# Tuning an antibody against a helix-turn-helix regulator

A lysine projects from a helix of the target, a Staphylococcaceae helix-turn-helix transcriptional regulator, and meets both chains of an antibody Fv. The structures and binding outcomes here are all predictions, with no measurements behind them.

Target sequence: MSVAIKKMAFKFSIVKKGWNVKQLAEQVPMDYVYLNKIINGKANPSDLMAIKIANALNVDVSEIFEMKEKV

Starting design: VH: QVQLQQSGPRLVRPSQTLSLTCAISGDSISSRRAEWSWIRQSPSRGLEWLGRTIFTSPWNNDYAVSVKSRITVNPDTSRNQFTLQLNSVTPEDTALYYCAREDYPPHSSDEKSEYWGQGTLVTVSS VL: QSALTQPASVSGSPGQSITISCTGTSSDKLYILLVSWYQQHPDKAPKVLLYELSKRPSGVSSRFSGSKSGNTASLTISGLQAEDQADYHCSSYGRGNQYVFGGGTKLTVL

Predicted starting complex, target first:
């Protein structure tokens, strides 16, 4: 799958949790610098990592990531 | 090489607590690259994931919905091991119990590996 | 999360290809991409064959391949060999950090 961040949906989700990005990185867990690249559209996570980020935020993965089949 | 060695009683009476231990060698339970799990297997139910712990601050535990009210998975950093406690057991908890280590990489590109303990057959009966 | 349904048994002859299905009940098709397949010989712990639908760990034969259609993942074993006789389990990772296993499939090589 091709995976890309939905920036506005992500922003709403993290605000609902009351976390900053560093706290989210600790809760997944994952590297903070890498997470920042993902949320700024500078890197695309794997399907597994996208789902783990969404689970940490307690949202469906499709709410915060655009998931497209590769051709 | 990672090895998981299981120990614990093989017979437990109904209504008691089942307790099993998984001792880890070749890795640290505090590894940020590992997910530590308990899985059981029975003829009637097949493989069942029971729960897991991941080293975070604090430890992050998740349990299967079917056992969530009865289960605790406890990491022990001083002994480099983790335990399963399953309360209020019935004969339906009779199974072969496994502990396992699964890779938990921060990036998507890493090779996947899994290590399983030897299995402990636990019988729950009067 | 959802239950995973596998056929109880399948059989094939040496050299044939066989397919084992793993069908979920979830309407969220994205979780089918995380299906793993395990091989289990008698008296041994399961061994991972495939993860994230179709990815193969080092040391696993290219005769094992994974695919999907809708909410069904499939394990295909080509060039069937006697040592492929075993139990095969699918699993899924999903919402709420739940893992589920299918009921297992006994493969007989005739």
């Amino acid at each position: 799958m091709s995976v890309a961040i939905k920036k506005m949906a992500f922003k709403f989700s993290i605000v609902k949790k009351g976390w900053n990005v560093k706290q989210l990185a600790e809760q997944v867990p994952m590297d903070y610098v890498y997470l920042n690249k993902i949320i700024n559209g500078k890197a695309n996570p794997s399907d597994l990592m996208a789902i783990k980020i969404a689970n940490a935020l307690n949202v469906d993965v499709s709410e915060i990531f655009e998931m497209k089949e590769k051709v | 090489q990672v090895q998981l060695q299981q120990s614990g009683p093989r017979l437990v009476r109904p209504s008691q607590t089942l307790s099993l231990t998984c001792a880890i060698s070749g890795d640290s339970i505090s590894s940020r690259r590992a997910e530590w799990s308990w899985i059981r297997q029975s003829p009637s139910r097949g493989l069942e994931w029971l729960g897991r712990t991941i080293f975070t601050s604090p430890w992050n535990n998740d349990y299967a919905v079917s056992v969530k009210s009865r289960i605790t998975v406890n990491p022990d950093t001083s002994r480099n091991q983790f335990t399963l406690q399953l309360n209020s057991v019935t004969p339906e908890d009779t199974a072969l119990y496994y502990c396992a280590r699964e890779d938990y990489p921060p990036h998507s590109s890493d090779e996947k590996s899994e290590y399983w303990g030897q299995g402990t057959l636990v019988t729950v009966s009067s | 999360q959802s239950a995973l349904t596998q056929p109880a048994s399948v059989s094939g002859s040496p050299g044939q290809s066989i397919t084992i299905s793993c069908t979920g009940t979830s309407s969220d098709k994205l979780y089918i991409l995380l299906v793993s397949w395990y091989q289990q010989h008698p008296d041994k712990a399961p061994k991972v064959l495939l993860y994230e639908l179709s990815k193969r760990p080092s040391g696993v034969s290219s005769r094992f391949s994974g695919s999907k259609s809708g909410n069904t993942a499939s394990l295909t074993i080509s060039g069937l060999q006697a040592e492929d006789q075993a139990d095969y389990h699918c699993s899924s990772y999903g919402r709420g950090n739940q893992y589920v296993f299918g009921g297992g499939t006994k493969l007989t090589v005739l």

That lysine, Lys52, forms a salt bridge with VH Glu35 and lies against VH Tyr104 and VL Tyr93. Binder residues carry a VH or VL label, and unlabelled residues belong to the target. Numbering runs sequentially along each chain rather than following an antibody scheme. The starting design is the first lead.

## VL L33K

Introduced into the current lead, VL L33K produces no net change in predicted binding. Leucine and lysine both rest against Met1 from this CDR-L1 position, and the substitution is not kept.

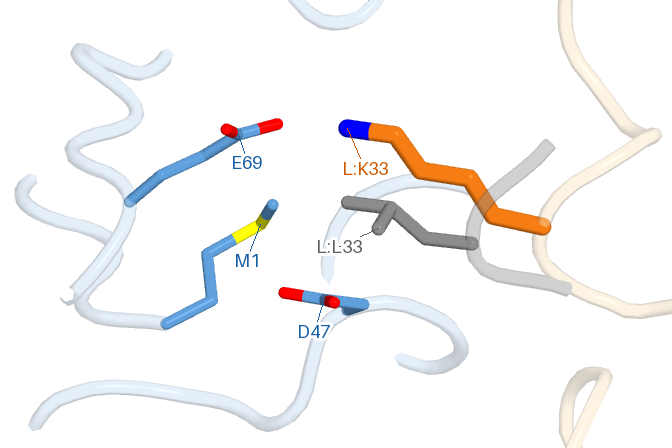
VL L33K near Met1, Asp47 and Glu69, with the old side chain gray, the new one orange and target residues blue. In every panel, a dashed line is a polar contact in that particular model; the text counts only contacts that most of the models share.

## VL G96A and N97E

The modelled grip of the VL G96A/N97E variant neither tightens nor loosens. The new CDR-L3 glutamate pairs with Lys52, but VH Arg52 now sits near that same positive charge, perhaps offsetting the benefit. The alanine loses a glancing contact with Asn55, and the lead stands.

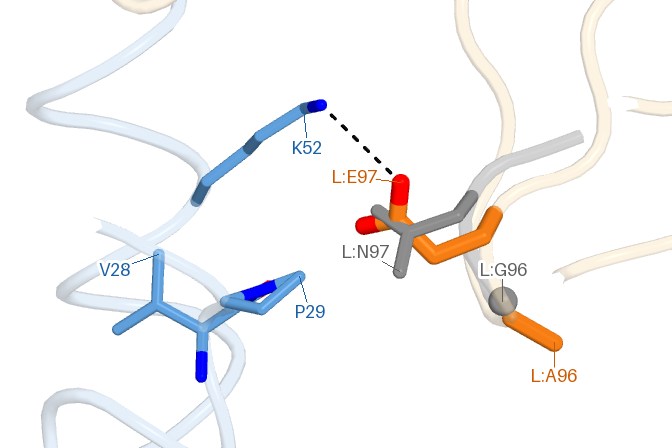
VL G96A and N97E with Pro29 and Lys52, the old binder overlaid on the new pose.

## VL G94N

VL G94N is predicted to leave the antibody less able to bind. The glycine backbone hydrogen-bonds to Asn55, whereas the variant cannot be placed reliably on the target. There may be little room for a side chain here.

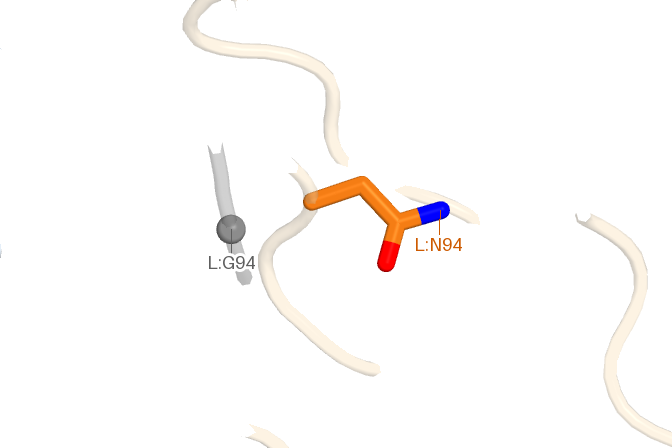
VL G94N, overlaid on the earlier design's pose.

## VH P106E and S108K

Together, VH P106E and S108K produce a large gain in predicted binding, and the variant becomes the current lead. Where proline only grazes Tyr34 and Met49, the CDR-H3 glutamate lies along Met30, Asp31 and Tyr34, hydrogen-bonding to the Asp31 backbone despite their like charges. The lysine keeps serine's contact with Ser46. The glutamate's fuller fit may explain the gain, but neither substitution is tested alone.

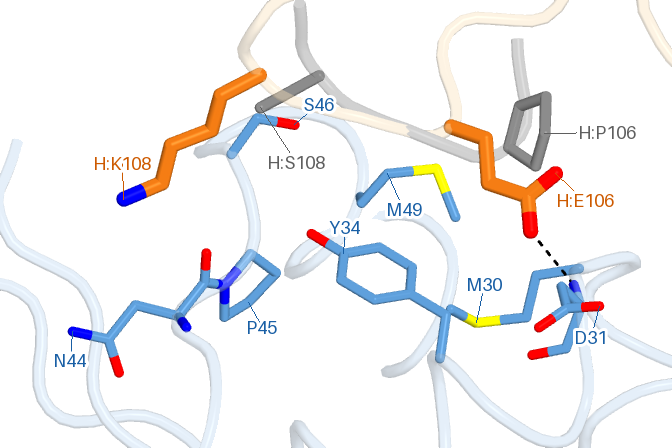
VH P106E and S108K with Met30, Asp31, Tyr34 and Ser46.

## VH Y104E

The computed grip of the VH Y104E variant loosens sharply. Tyrosine spans Pro29 and Lys52 and hydrogen-bonds to the Pro29 backbone. Glutamate meets Leu48 instead and the pose shifts, suggesting that the ring helps position CDR-H3.

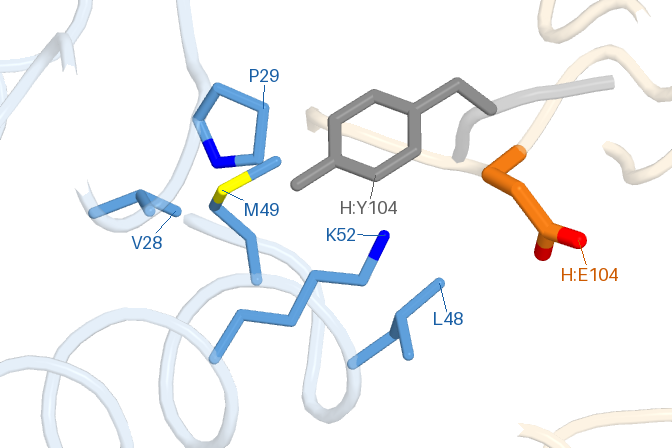
VH Y104E with Pro29, Leu48 and Lys52.

## VH N60H and VL L30K

VH N60H with VL L30K is expected to leave the antibody far less able to bind. Histidine moves a hydrogen bond from the Gln27 backbone to that of Glu26, and lysine trades light contact with Ile51 and Val61 for a salt bridge to Asp60. VH Glu106 loses its packing against Met30 and Asp31, which may outweigh the new bridge.

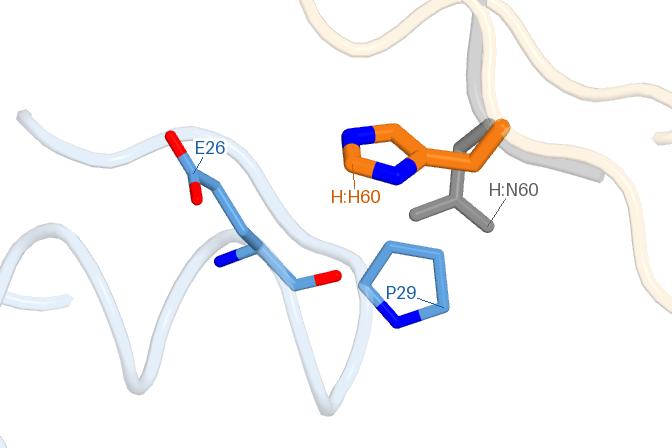
VH N60H with Glu26 and Pro29, the old binder overlaid on the new pose.

## VH Y104E and VL L30K

Combining VH Y104E and VL L30K produces a large loss in predicted binding. Glutamate now forms a salt bridge with Lys52, yet the pose again shifts, and the new lysine only brushes Ile51 and Asn55. A charge pair appears to be a poor replacement for the ring.

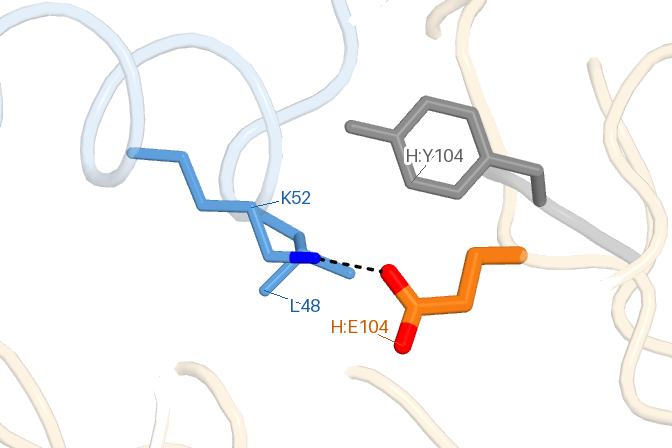
VH Y104E with Leu48 and Lys52, the old binder overlaid on the new pose.

## VH P58R and N60H

With VH P58R and N60H in CDR-H2, the modelled grip loosens greatly. Arginine scarcely reaches Glu26, while histidine again bonds to Glu26 in place of Gln27, and VH Glu106 again loses contacts with Met30 and Asp31. The repetition casts suspicion on histidine without isolating it.

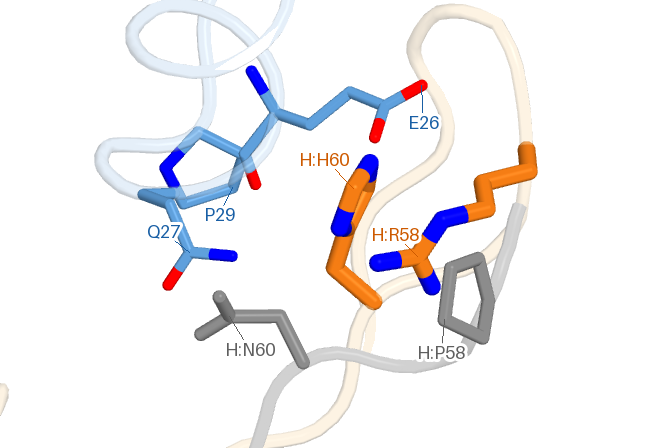
VH P58R and N60H with Glu26, Gln27 and Pro29.

## VH K108P and VL Y93L

The variant carrying VH K108P and VL Y93L is predicted to bind about as well as the current lead and is not adopted. Leucine keeps tyrosine's contacts with Ile51 and Lys52 but gives up Leu48 and a hydrogen bond to Asn55. Proline adds Asn44 and Pro45 to the Ser46 contact, so gains and losses may cancel.

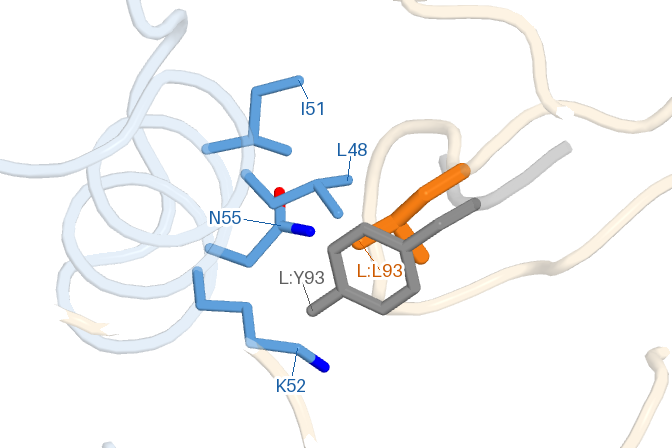
VL Y93L with Leu48, Ile51, Lys52 and Asn55.

## VL G94Y

Introduced into the current lead, VL G94Y produces a large loss in computed binding. As with asparagine, no dependable pose emerges. Glycine's small size or backbone freedom probably lets CDR-L3 bond to Asn55.

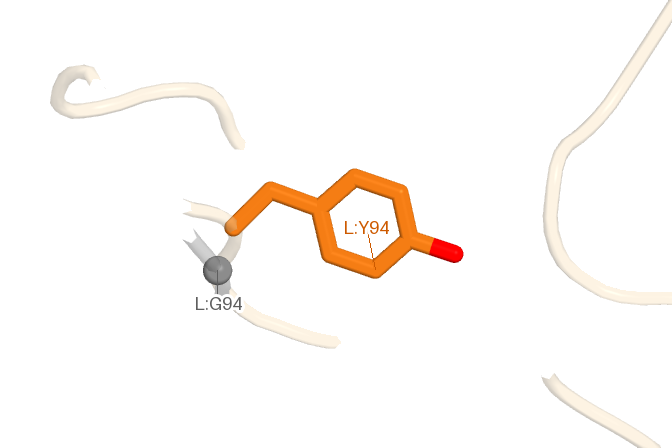
Close-up of VL G94Y.

## VL E52M

The predicted grip of the VL E52M variant loosens markedly. This CDR-L2 glutamate only skims Ser46 and Leu48, whereas methionine settles against Asp47 and Leu48. The salt bridge from VL Lys68 to Glu69 disappears, but the contacts do not readily explain so large a loss.

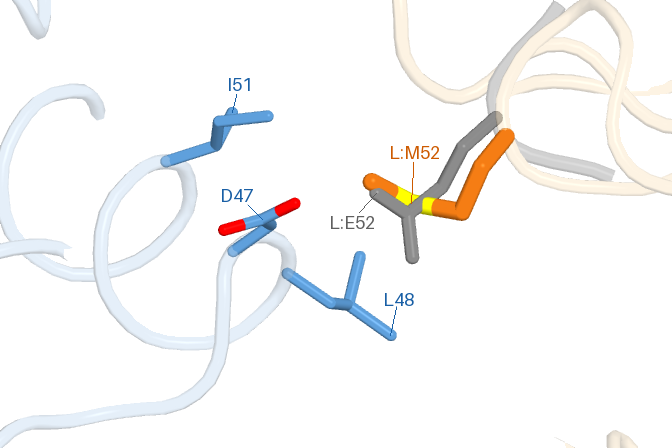
VL E52M with Asp47, Leu48 and Ile51, the old binder overlaid on the new pose.

## VL L34A

VL L34A is predicted to leave the antibody better able to bind, and it joins the current lead. Leucine presses against Asp47, Leu48 and Ile51, while alanine hardly reaches the latter two. Meanwhile, the backbones of VH Pro105 and VH Glu106 gain hydrogen bonds to Ser46. Removing bulk from one chain may let the other seat more closely.

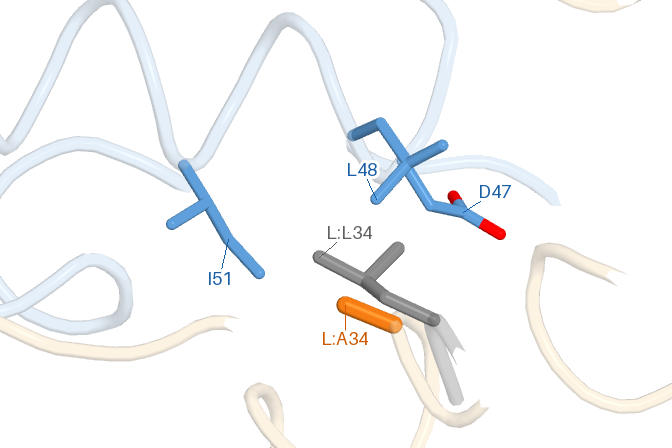
VL L34A with Asp47, Leu48 and Ile51.

## VL R95Y

In the new lead, VL R95Y produces a large loss in predicted binding. Arginine bonds to the Asn58 backbone, lies along Val59 and forms a salt bridge with Asp60. Tyrosine merely rests on Asp60, so this acidic loop seems to favor arginine's charge and reach.

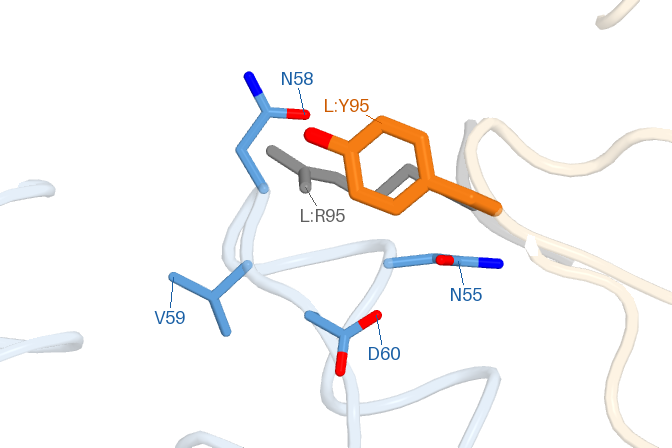
VL R95Y with Asn58, Val59 and Asp60.

## VL L33P

The modelled grip of the VL L33P variant loosens. Proline keeps leucine's contacts with Asp47 and Met67 and adds Met1, while VL Asp28 loses its hydrogen bonds to Ser62. Since lysine is tolerated here in the starting design, proline's constraint on the backbone is a plausible cause.

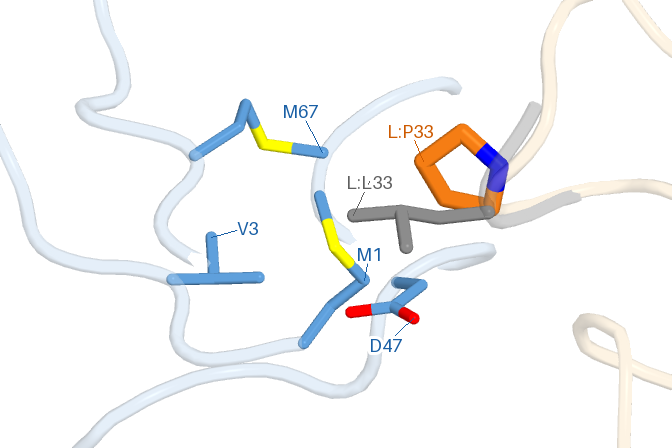
VL L33P with Met1, Asp47 and Met67.

## VH R32S

VH R32S is expected to leave the antibody about as able to bind, and the lead is unchanged. Serine abandons arginine's salt bridge to Asp31 and finds no stable partner. That CDR-H1 charge pair apparently contributes little.

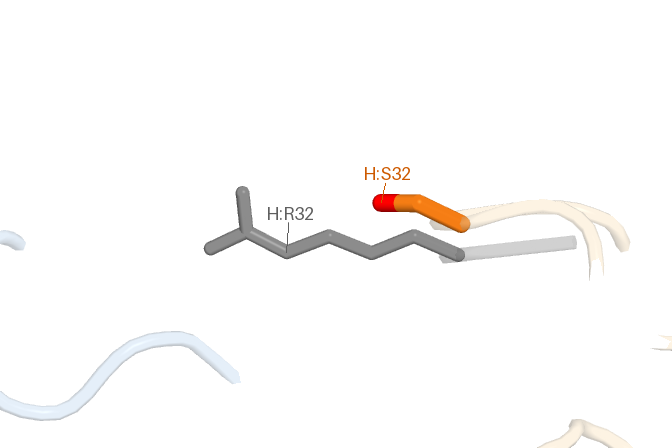
VH R32S, the old binder overlaid on the new pose.

## VL Y31H and Y93N

Together, VL Y31H and Y93N produce a large loss in computed binding. The tyrosines cover Leu48, Ile51, Lys52 and Val61 and hydrogen-bond to Asn55, Asp60 and the Val61 backbone. Histidine makes no lasting contact, and asparagine only grazes Leu48 and Ile51. Uncovering this hydrophobic patch is the likely cost, though each substitution's share is unknown.

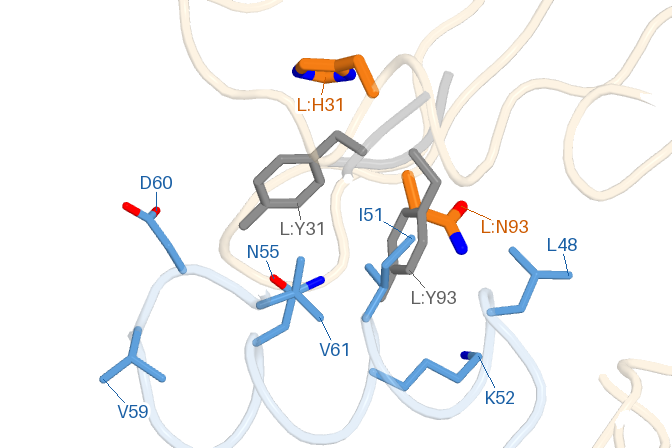
VL Y31H and Y93N with Leu48, Ile51, Asn55 and Val61.

## VH F55P and VL L33F

With VH F55P and VL L33F, the predicted grip holds about steady, and neither is kept. Proline gives up a faint contact with Pro29. The new phenylalanine adds Met1, Ile51 and Val61 to leucine's partners, but VL Asp28 loses its bonds to Ser62. Broader contact need not bring a net gain.

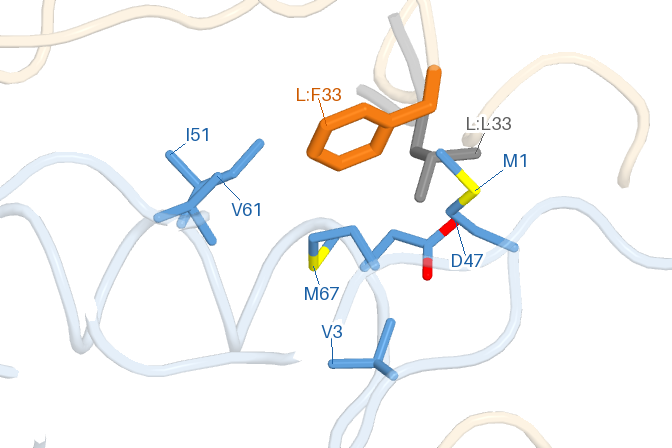
VL L33F with Met1, Asp47, Ile51, Val61 and Met67.

## VH R32S and VL D28N

VH R32S with VL D28N is predicted to leave the antibody far less able to bind. Serine again releases Asp31, and asparagine loses aspartate's hydrogen bonds to Ser62. Because VH R32S alone is neutral, VL D28N or the combination is implicated. The lost bonds are an incomplete explanation, since the preceding variant sheds them without net cost.

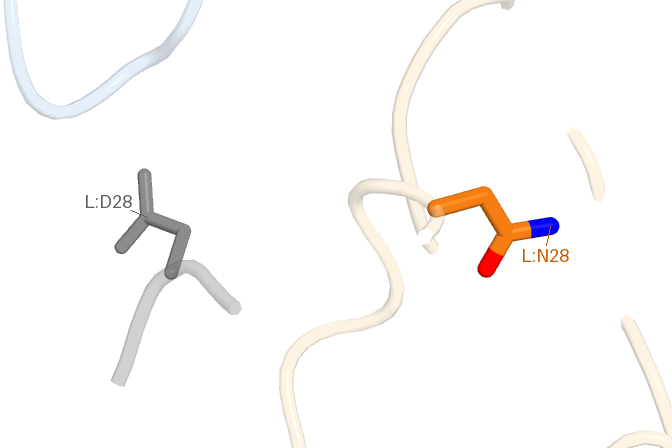
VL D28N, the old binder overlaid on the new pose.

## The final design

The best design carries VH P106E, VH S108K and VL L34A. It is predicted to bind far better than the start, through a confidently modelled interface.

Final sequence: VH: QVQLQQSGPRLVRPSQTLSLTCAISGDSISSRRAEWSWIRQSPSRGLEWLGRTIFTSPWNNDYAVSVKSRITVNPDTSRNQFTLQLNSVTPEDTALYYCAREDYPEHKSDEKSEYWGQGTLVTVSS VL: QSALTQPASVSGSPGQSITISCTGTSSDKLYILAVSWYQQHPDKAPKVLLYELSKRPSGVSSRFSGSKSGNTASLTISGLQAEDQADYHCSSYGRGNQYVFGGGTKLTVL

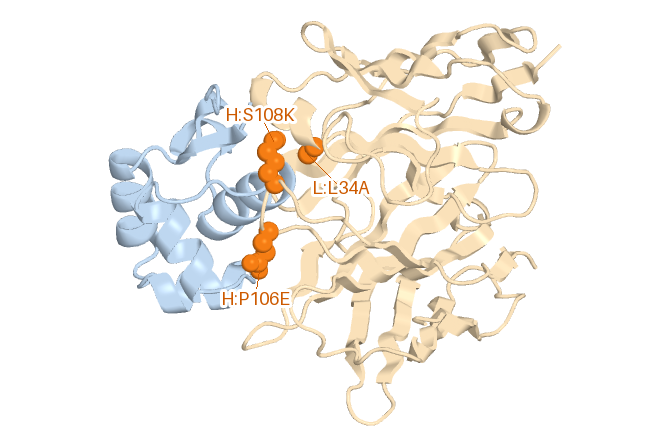
The final complex, with the target pale blue, the binder pale orange and the changed side chains as orange spheres.

## What this target wants

In CDR-H3, the predictions favor an aromatic ring at VH 104 against Lys52, together with the pairing of VH Glu106, beside Met30 and Tyr34, and VH Lys108, which ends up bridging to Asp47. Around Leu48 and Ile51, they favor large side chains with hydrophobic surface, such as VL Tyr31 and VL Tyr93, but a small one at VL 34. Along the polar stretch from Asn55 to Ser62, they favor VL Gly94, the positive VL Arg95 and probably VL Asp28. VL Glu52 and, less certainly, VH Asn60 are also worth keeping.

The predictions tolerate serine at VH 32 and some variety at VL 33. They argue against proline at VL 33, larger residues at VL 94, glutamate at VH 104, and replacing VL Tyr31 and VL Tyr93 together with smaller polar residues.